Tuning an antibody Fv against an ATP synthase delta/epsilon subunit

The starting design is an antibody Fv modelled against an ATP synthase F1 delta/epsilon subunit N-terminal domain-containing protein from the Microgenomates group. Every structure and every effect on binding described here comes from computation, not experiment.

Target: MISTLHVNIKAKDRIIYEGDVTAVTSFNDIGLFDILPLHENFISIVKNKVILHKNDAQREFKIEAGVLKVRDNKVNIYIGH

Starting design: VH: EVKLLESGGGLVKPGGSLKLSCTASGISISNYVLSWVRQIPEKRLEWVASIYDKGNSYYPDSVAGRFTISRDNVRNILYLQMSSLRSEDTALYYCARGLLLGYWGQGTLVTVSS VL: DIVMTQAAFSNPVTLGTSASISCRSTKSNSKGEFSPPVYWYLQKPGQSPQLLIYQNSNRFSGVPNRFSSSGSGTDFTLRISRVEAEDVGVYYCAQNSIRSSTFGGGTKLEIK

This is the structural model for those sequences.
């Protein structure tokens, strides 16, 4: 499956990243997790990193803490700083 | 805490078939990419299949058309159906979870020999 | 068509000294914000592989800070400071994508 997700990473006053990606990986208290296209509705704390995947390539965003929300094939990530 | 346990390995003649299982505990496999990676004894690791939760499966040319990966999210089990087996398929077969391949099982040995 | 190249053996090391393991990838095409990173795995004797480093330089949970990784483009290095007996094993570099994973041939670390 090579569908895409629309991702927004937002801080209090600014957009850190907006775009379409193939998957998102991040970390919560249980460990690492992935968000793939057509993921069910989901809310989680995120910490450490947010990793965006585009096929063979990846980009990371270092974070302290945030909230990730998945709805309607969109991933919204709200970070504190 | 996450535990993956492979089973179903054994001895089989060339041309034969085997079905491997990987049972997950400690977390659901739903929403994760699951993979099979094999290791020829004392040699390199070779990726052999991946399956997305609601999507396609992918294989390298070396096994395409002969191996089929499948999953049962309700029972929390990953499968690898192998057919038309060759001696070069002899290996220890691991299951792994996630895009980072962060969690691995213990492996199940498949031996293809006359 | 990715090839990950590693030497099969490191020189045996004395406990407490440093070791370096090199990896080269044939994939060199990422010039934008997204790039194909390198992952490192350790397989200790008799065990399954375990993830050490993801995204070039990030240590996975539980990995000691004496493990570090550097590099970009096509050349990558895993460094182990103050090698301990538990560090013996085979170290694999890898590049993972949505559709495939490619591993290097592995580099065996031995203690003198």
């Amino acid at each position: 499956m090579i569908s895409t997700l629309h991702v927004n990473i937002k801080a209090k006053d600014r957009i850190i990243y907006e775009g379409d990606v193939t998957a998102v990986t991040s970390f919560n208290d249980i460990g690492l997790f992935d968000i793939l296209p057509l993921h069910e509705n989901f809310i989680s704390i995120v910490k450490n990193k947010v990793i965006l995947h585009k096929n063979d390539a990846q980009r990371e965003f270092k974070i302290e803490a945030g909230v990730l929300k998945v709805r309607d094939n969109k991933v919204n990530i709200y970070i504190g700083h | 805490e996450v535990k993956l346990l492979e089973s179903g390995g054994g001895l089989v003649k060339p041309g034969g078939s085997l079905k491997l299982s990987c049972t997950a505990s400690g977390i659901s496999i739903s929403n994760y990419v699951l993979s099979w990676v094999r290791q020829i004894p004392e040699k390199r690791l070779e990726w052999v299949a991946s399956i997305y939760d609601k999507g396609n499966s992918y294989y390298p040319d070396s096994v395409a058309g002969r191996f089929t990966i499948s999953r049962d999210n309700v029972r929390n089990i990953l499968y690898l159906q192998m057919s038309s087996l060759r001696s070069e398929d002899t290996a220890l077969y691991y299951c792994a979870r996630g895009l980072l391949l962060g969690y691995w099982g213990q492996g199940t040995l498949v031996t293809v020999s006359s | 068509d990715i090839v990950m190249t590693q030497a099969a053996f490191s020189n045996p090391v004395t406990l407490g000294t440093s070791a370096s393991i090199s990896c080269r990838s044939t994939k060199s095409n990422s010039k934008g914000e997204f790039s194909p990173p390198v992952y490192w795995y350790l397989q200790k004797p008799g065990q399954s592989p375990q993830l050490l480093i993801y995204q070039n330089s990030n240590r996975f949970s539980g990995v000691p800070n004496r493990f570090s990784s550097s590099g970009s483009g096509t050349d990558f290095t895993l460094r182990i400071s103050r090698v301990e007996a538990e560090d013996v094993g085979v170290y694999y570099c890898a590049q993972n994508s949505i559709r495939s994973s490619t591993f290097g041939g592995g580099t065996k670390l031995e203690i003198k």

Binder residues are marked HC (heavy chain) or LC (light chain) and numbered sequentially along each chain; unmarked residues belong to the target. The light chain lies against the strands spanning Lys49 to Glu60, while the heavy chain meets the stretch from Leu32 to Glu40. Each round modifies the working design, the best so far, which stays in place unless a variant improves on it.

1. LC Pro36, in CDR-L1, only grazes Asp56 and Ala57 and is changed to His. The predicted effect on binding is strongly favorable, and the substitution enters the working design. The histidine packs against both residues, probably filling space that proline leaves empty while offering a polar ring to the aspartate.

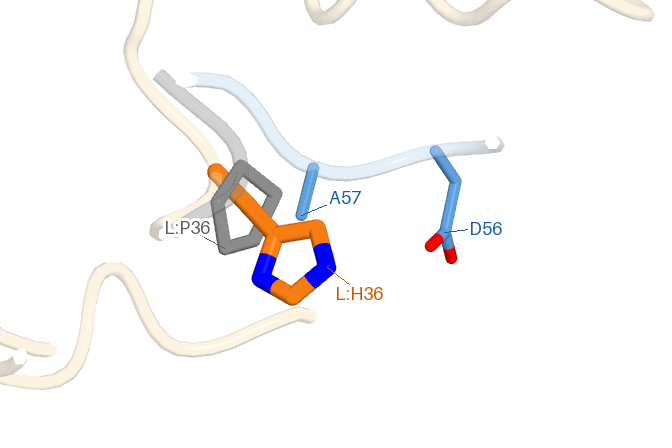
LC Pro36 to His beside Asp56 and Ala57, with the old side chain gray, the new one orange and target residues blue. The close-ups each come from a single predicted structure, whose polar contacts are dashed; some don't hold up in repeat predictions, and the text doesn't count them.

2. LC Tyr39 to Asn is paired with LC Gln55 to Arg. The CDR-L1 tyrosine packs against Gln58 and hydrogen-bonds to it; the CDR-L2 glutamine rests on Ile51. Benchmarked against the working design, the variant ranks far lower for predicted binding. The arginine reaches Gln58 and forms a salt bridge with Glu60, but the shorter asparagine keeps no steady contact. Losing the tyrosine may outweigh the new ion pair, though neither change is isolated.

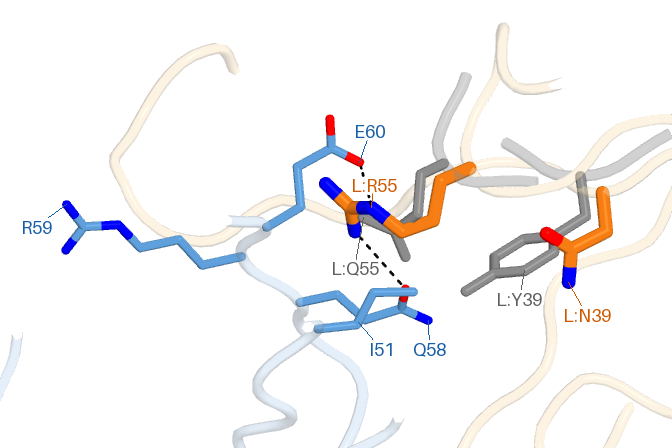
LC Gln55 to Arg and LC Tyr39 to Asn, with Ile51, Gln58, Arg59 and Glu60.

3. LC Phe34 to Tyr accompanies LC Arg99 to Lys. The CDR-L1 phenylalanine nestles among Tyr17, Leu52, Lys54, Ala57, Gln58 and Arg59, and the CDR-L3 arginine touches Ile2. The binder bearing both is predicted to perform like the working design. The tyrosine keeps most of the packing and hydrogen-bonds to Tyr17, while the lysine still meets Ile2, so both changes appear conservative.

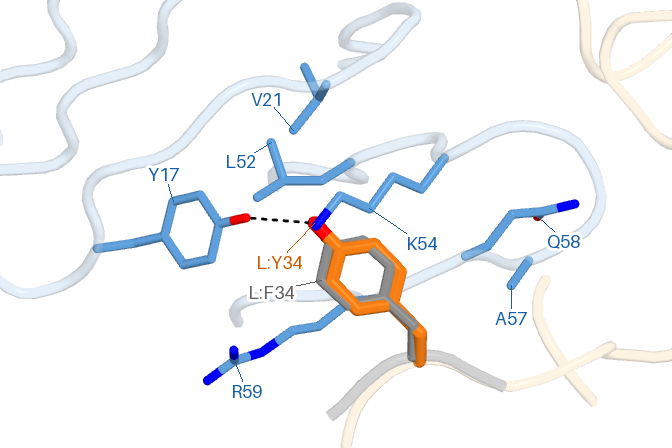
LC Phe34 to Tyr among Tyr17, Leu52, Lys54, Ala57, Gln58 and Arg59.

4. HC Asn31, in CDR-H1, touches His39 and hydrogen-bonds to Glu40. When it becomes Phe, predicted affinity holds, and the substitution is not retained. The ring packs on both residues, perhaps making up for the lost hydrogen bond.

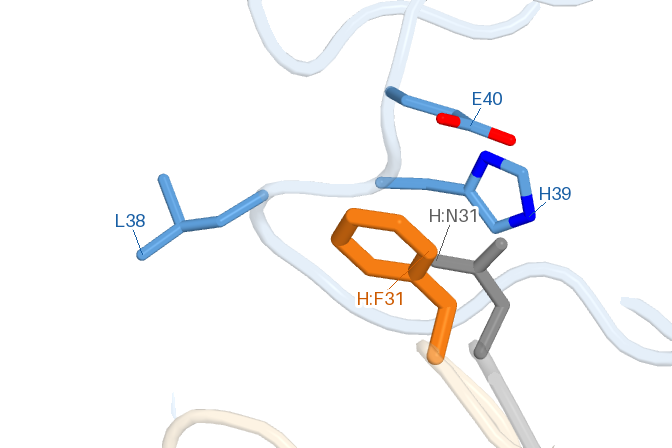
HC Asn31 to Phe near Leu38, His39 and Glu40.

5. HC Val33 to Tyr alters a CDR-H1 contact with Leu36, while LC His36 to Pro restores the original residue beside Asp56 and Ala57. The pair is predicted to leave a poorer binder. The tyrosine still packs on Leu36, but the proline again makes only glancing contact. Round 1 suggests that removing the histidine explains the decline.

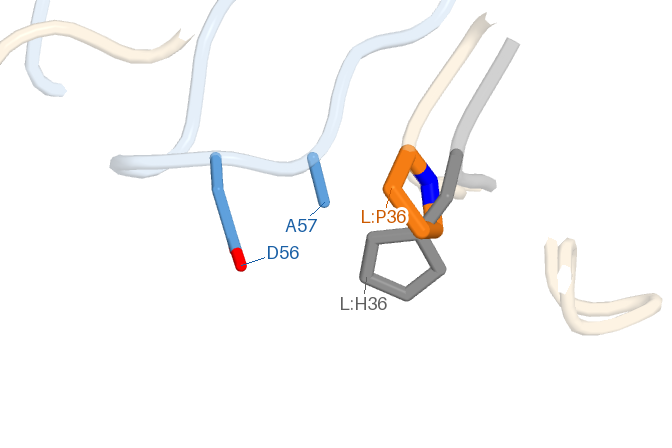
LC His36 to Pro beside Asp56 and Ala57.

6. LC Phe34, cradled between Tyr17, Leu52 and their neighbors, is changed to Ser. The computed effect on binding is strongly unfavorable. Serine merely brushes Ala57. Given the tolerance for tyrosine in round 3, the site appears to need a large ring to cover its hydrophobic surface.

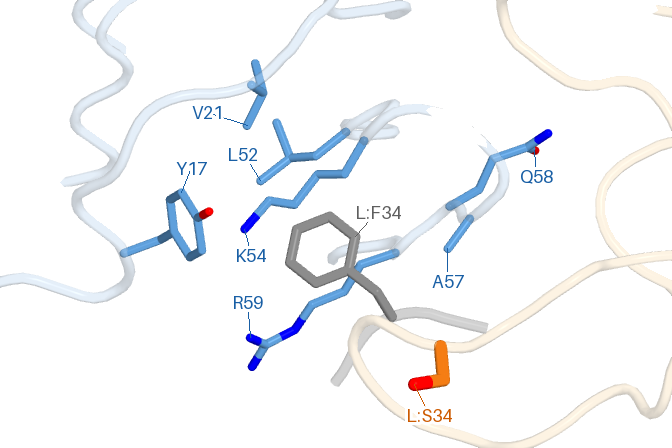
LC Phe34 to Ser, with Tyr17, Leu52, Lys54, Ala57, Gln58 and Arg59.

7. LC Phe34 to Tyr, in that same pocket, is now combined with LC Ser35 to Arg. The serine makes a backbone-to-backbone hydrogen bond with Gln58. This variant ranks below the working design for predicted binding. The tyrosine sits as in round 3, and the backbone bond survives. Suspicion falls on the arginine, though its contacts do not explain the loss.

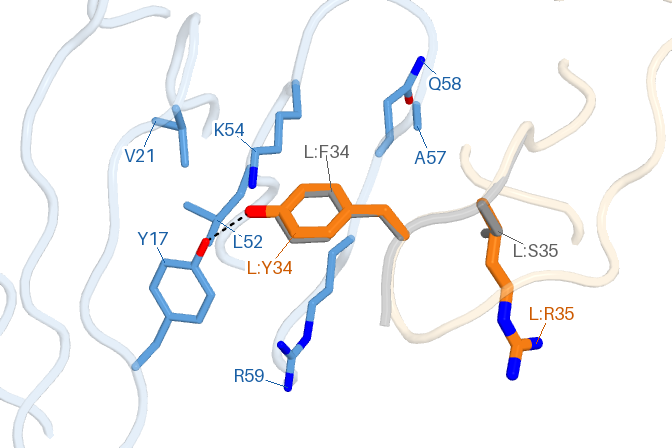
LC Phe34 to Tyr and LC Ser35 to Arg, with Tyr17, Leu52 and Ala57 to Arg59.

8. LC Pro37 to Phe and LC Tyr39 to Trp enlarge two CDR-L1 residues that pack on Gln58, the tyrosine also hydrogen-bonding to it. The resulting binder is predicted to underperform the working design by a wide margin. It cannot be placed reliably on the target, so its contacts are unknown. Crowding or a distorted loop is a plausible cause.

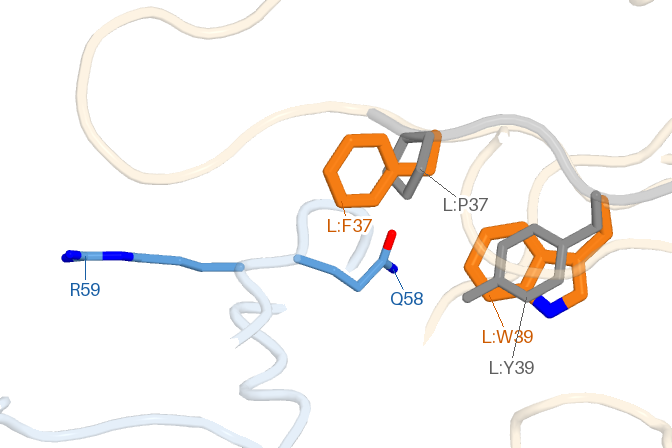
LC Pro37 to Phe and LC Tyr39 to Trp near Gln58 and Arg59.

9. LC Tyr54, a framework residue, lies on Phe27 and Ile51. With Phe in its place, predicted affinity is about the same. Both contacts persist, suggesting that the ring matters more than the hydroxyl on this greasy patch.

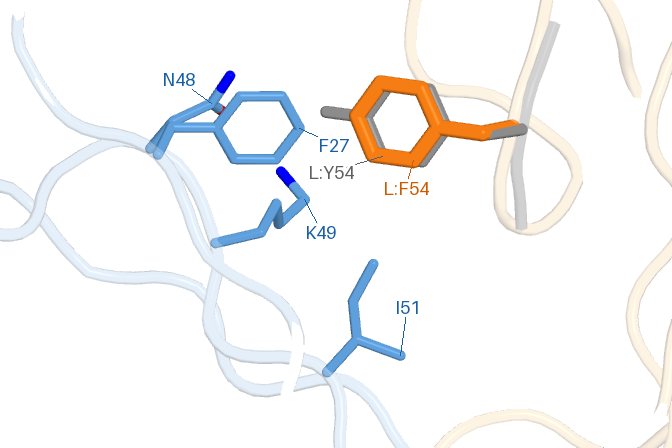
LC Tyr54 to Phe, with Phe27, Asn48, Lys49 and Ile51.

10. LC Glu33 to Gln alters a CDR-L1 residue that forms a salt bridge with Arg59, and LC Tyr54 to Trp enlarges the ring on Phe27 and Ile51. Together they are predicted to make a much poorer binder. The neutral glutamine hardly meets Gln58 or Arg59, while the tryptophan extends to Leu32 and Lys49. The lost charge, the added bulk or both could be responsible.

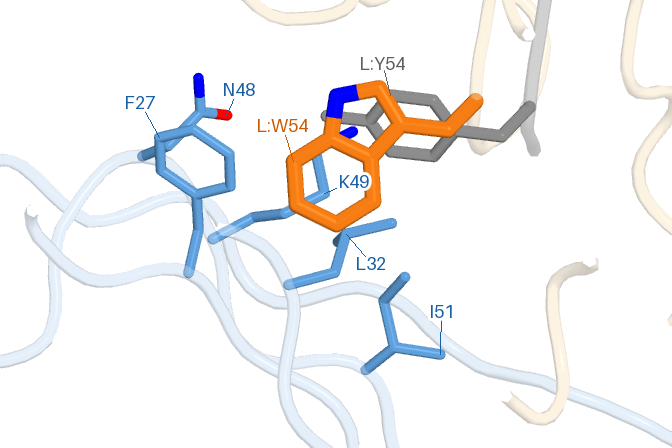
LC Tyr54 to Trp, with Phe27, Leu32, Asn48, Lys49 and Ile51.

11. HC Tyr58 to Trp comes with LC Asn58 to Lys. The CDR-H2 tyrosine skims Ile2, and the CDR-L2 asparagine hydrogen-bonds to both Lys49 and Glu60. The modelled effect on binding is strongly unfavorable. The tryptophan only skims Leu36. The lysine forms a salt bridge with Glu60 but also lies against the like-charged Lys49, so a neutral amide may suit this spot better, although the two substitutions cannot be separated.

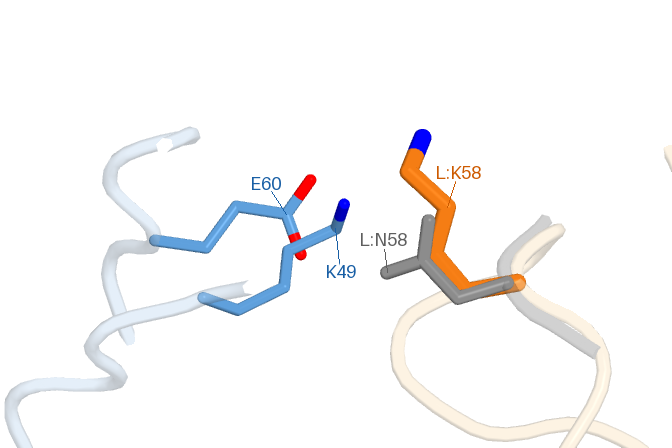
LC Asn58 to Lys beside Lys49 and Glu60.

12. HC Asn31 to Phe returns at the contact with His39 and Glu40, joined by HC Tyr32 to Gln, whose original ring packs on Phe33. The variant ranks higher for predicted binding and becomes the working design. The phenylalanine packs as in round 4, and the glutamine just reaches Asp34. Since phenylalanine alone made no difference, the gain seems to require the glutamine, alone or in combination, though its sparse contacts do not show why.

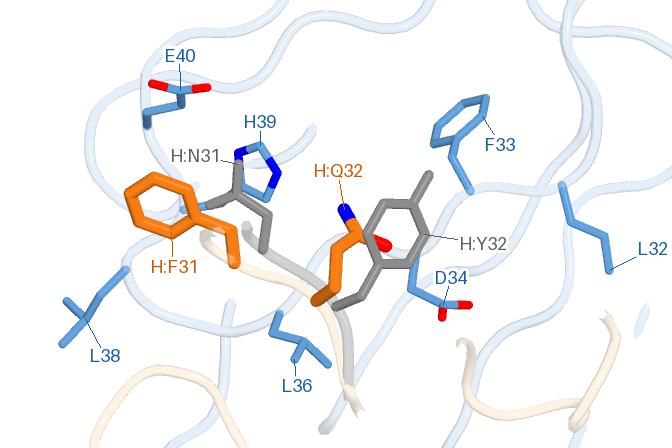
HC Asn31 to Phe and HC Tyr32 to Gln, with Phe33, Asp34, His39 and Glu40.

13. HC Phe31 to Glu replaces the ring on His39 and Glu40, and LC Asn96 to Leu alters a CDR-L3 residue whose backbone hydrogen-bonds to Gln58. The binder bearing both is predicted to outperform the working design and succeeds it. The glutamate keeps the packing and adds a hydrogen bond to the Glu40 backbone, despite bringing two negative charges close together. The leucine preserves the bond to Gln58. Either change could account for the gain.

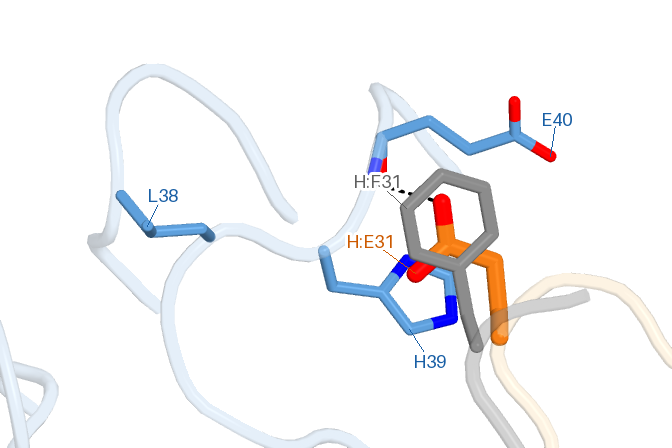
HC Phe31 to Glu near Leu38, His39 and Glu40.

14. HC Leu100, in CDR-H3, packs on Thr25 and Leu32. When it becomes Phe, predicted affinity falls sharply. The ring keeps those contacts and adds Ile51 and His53, but several contacts elsewhere disappear. It is probably too bulky, shifting the surrounding interface.

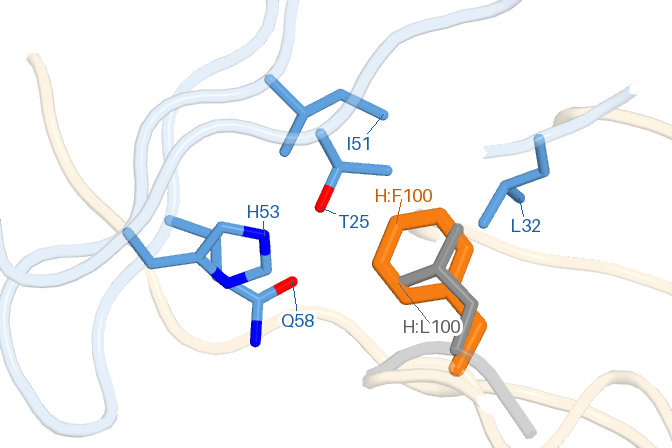
HC Leu100 to Phe, with Thr25, Leu32, Ile51 and His53.

15. HC Tyr103 to Arg is paired with LC His36 to Gly. The CDR-H3 tyrosine packs on Leu32 and hydrogen-bonds to its backbone; the histidine covers Asp56 and Ala57 and now hydrogen-bonds to Asp56. The pair is predicted to leave a far poorer binder, with no dependable bound structure. Removing the histidine side chain is likely costly, given round 1, but the arginine may contribute too.

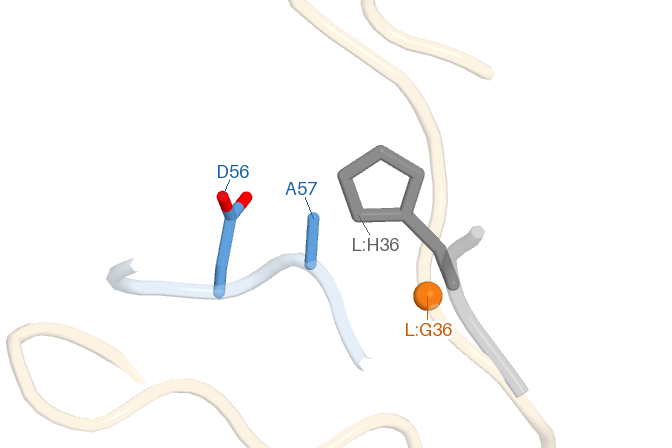
LC His36 to Gly beside Asp56 and Ala57, with the variant superimposed on the earlier design's pose.

16. LC Phe60, in CDR-L2, contacts Phe27 and Leu32 and is changed to Ile. The predicted effect on binding is essentially nil, so the phenylalanine stays. Isoleucine reaches only Phe27, suggesting that a smaller hydrophobic group suffices here.

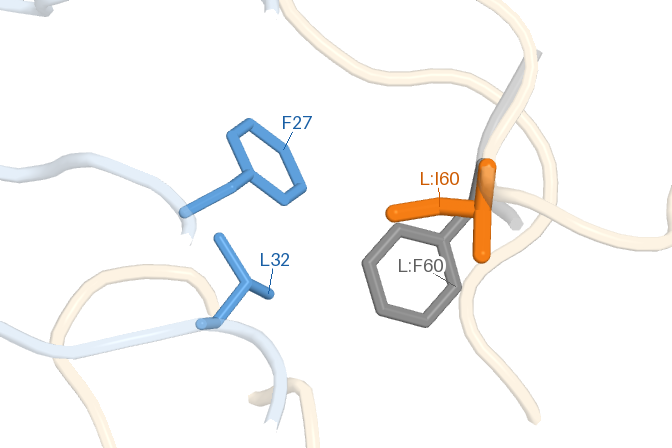
LC Phe60 to Ile near Phe27 and Leu32.

17. HC Leu99 to Asp accompanies LC Leu96 to Phe. The first leucine, in CDR-H3, packs on Asp34, Leu36 and His53 and makes a backbone hydrogen bond to Asp34; the second bonds to Gln58 through its backbone. The variant ranks far below the working design for predicted binding, and its position on the target is uncertain. An aspartate could be repelled by Asp34 and would forfeit hydrophobic packing, but the larger phenylalanine may also interfere.

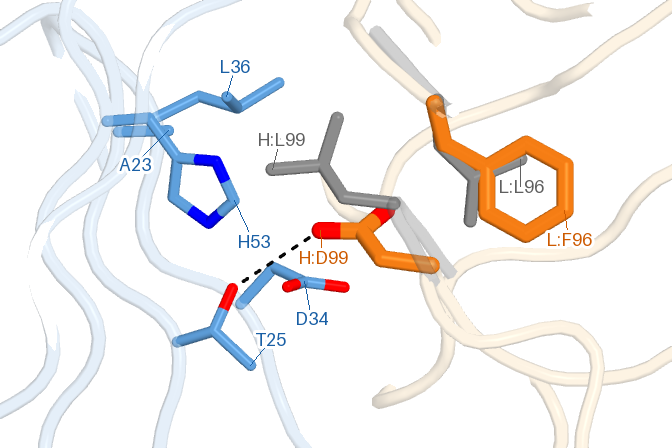
HC Leu99 to Asp and LC Leu96 to Phe, with Thr25, Asp34, Leu36 and His53.

The best design overall is the one from round 13. It differs from the start by LC Pro36 to His, HC Asn31 to Glu, HC Tyr32 to Gln and LC Asn96 to Leu. Its interface is modelled with confidence, and it is predicted to bind far better than the starting design.

Final design: VH: EVKLLESGGGLVKPGGSLKLSCTASGISISEQVLSWVRQIPEKRLEWVASIYDKGNSYYPDSVAGRFTISRDNVRNILYLQMSSLRSEDTALYYCARGLLLGYWGQGTLVTVSS VL: DIVMTQAAFSNPVTLGTSASISCRSTKSNSKGEFSHPVYWYLQKPGQSPQLLIYQNSNRFSGVPNRFSSSGSGTDFTLRISRVEAEDVGVYYCAQLSIRSSTFGGGTKLEIK

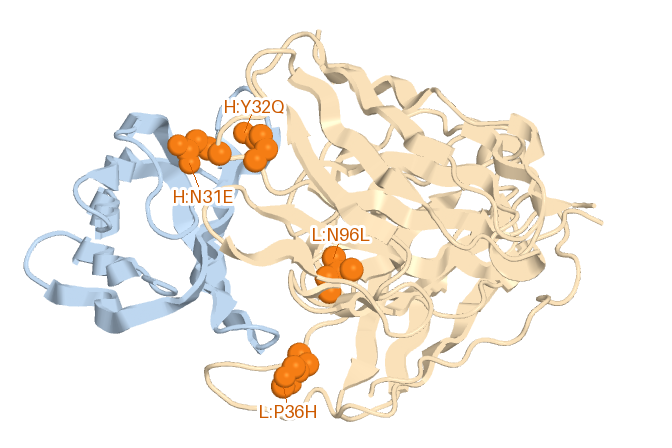
The final complex, with the target pale blue, the binder pale orange and side chains that differ from the start as orange spheres.

On this target, the predictions most clearly favor an aromatic ring at LC position 34, in the pocket by Tyr17 and Leu52, histidine at LC position 36 against Asp56 and Ala57, and leucine over phenylalanine at HC position 100. The patch around Phe27 accepts Tyr or Phe at LC position 54 and Phe or Ile at LC position 60. Paired substitutions give weaker support for Glu and Gln at HC positions 31 and 32 and Leu at LC position 96. They also argue for keeping LC Pro37 and LC Tyr39 on Gln58, LC Glu33 opposite Arg59, LC Asn58 between Lys49 and Glu60, and HC Leu99 and HC Tyr103 in CDR-H3. The predictions discourage emptying the aromatic pocket, enlarging side chains that already fit, and giving up established contacts for a new salt bridge to Glu60.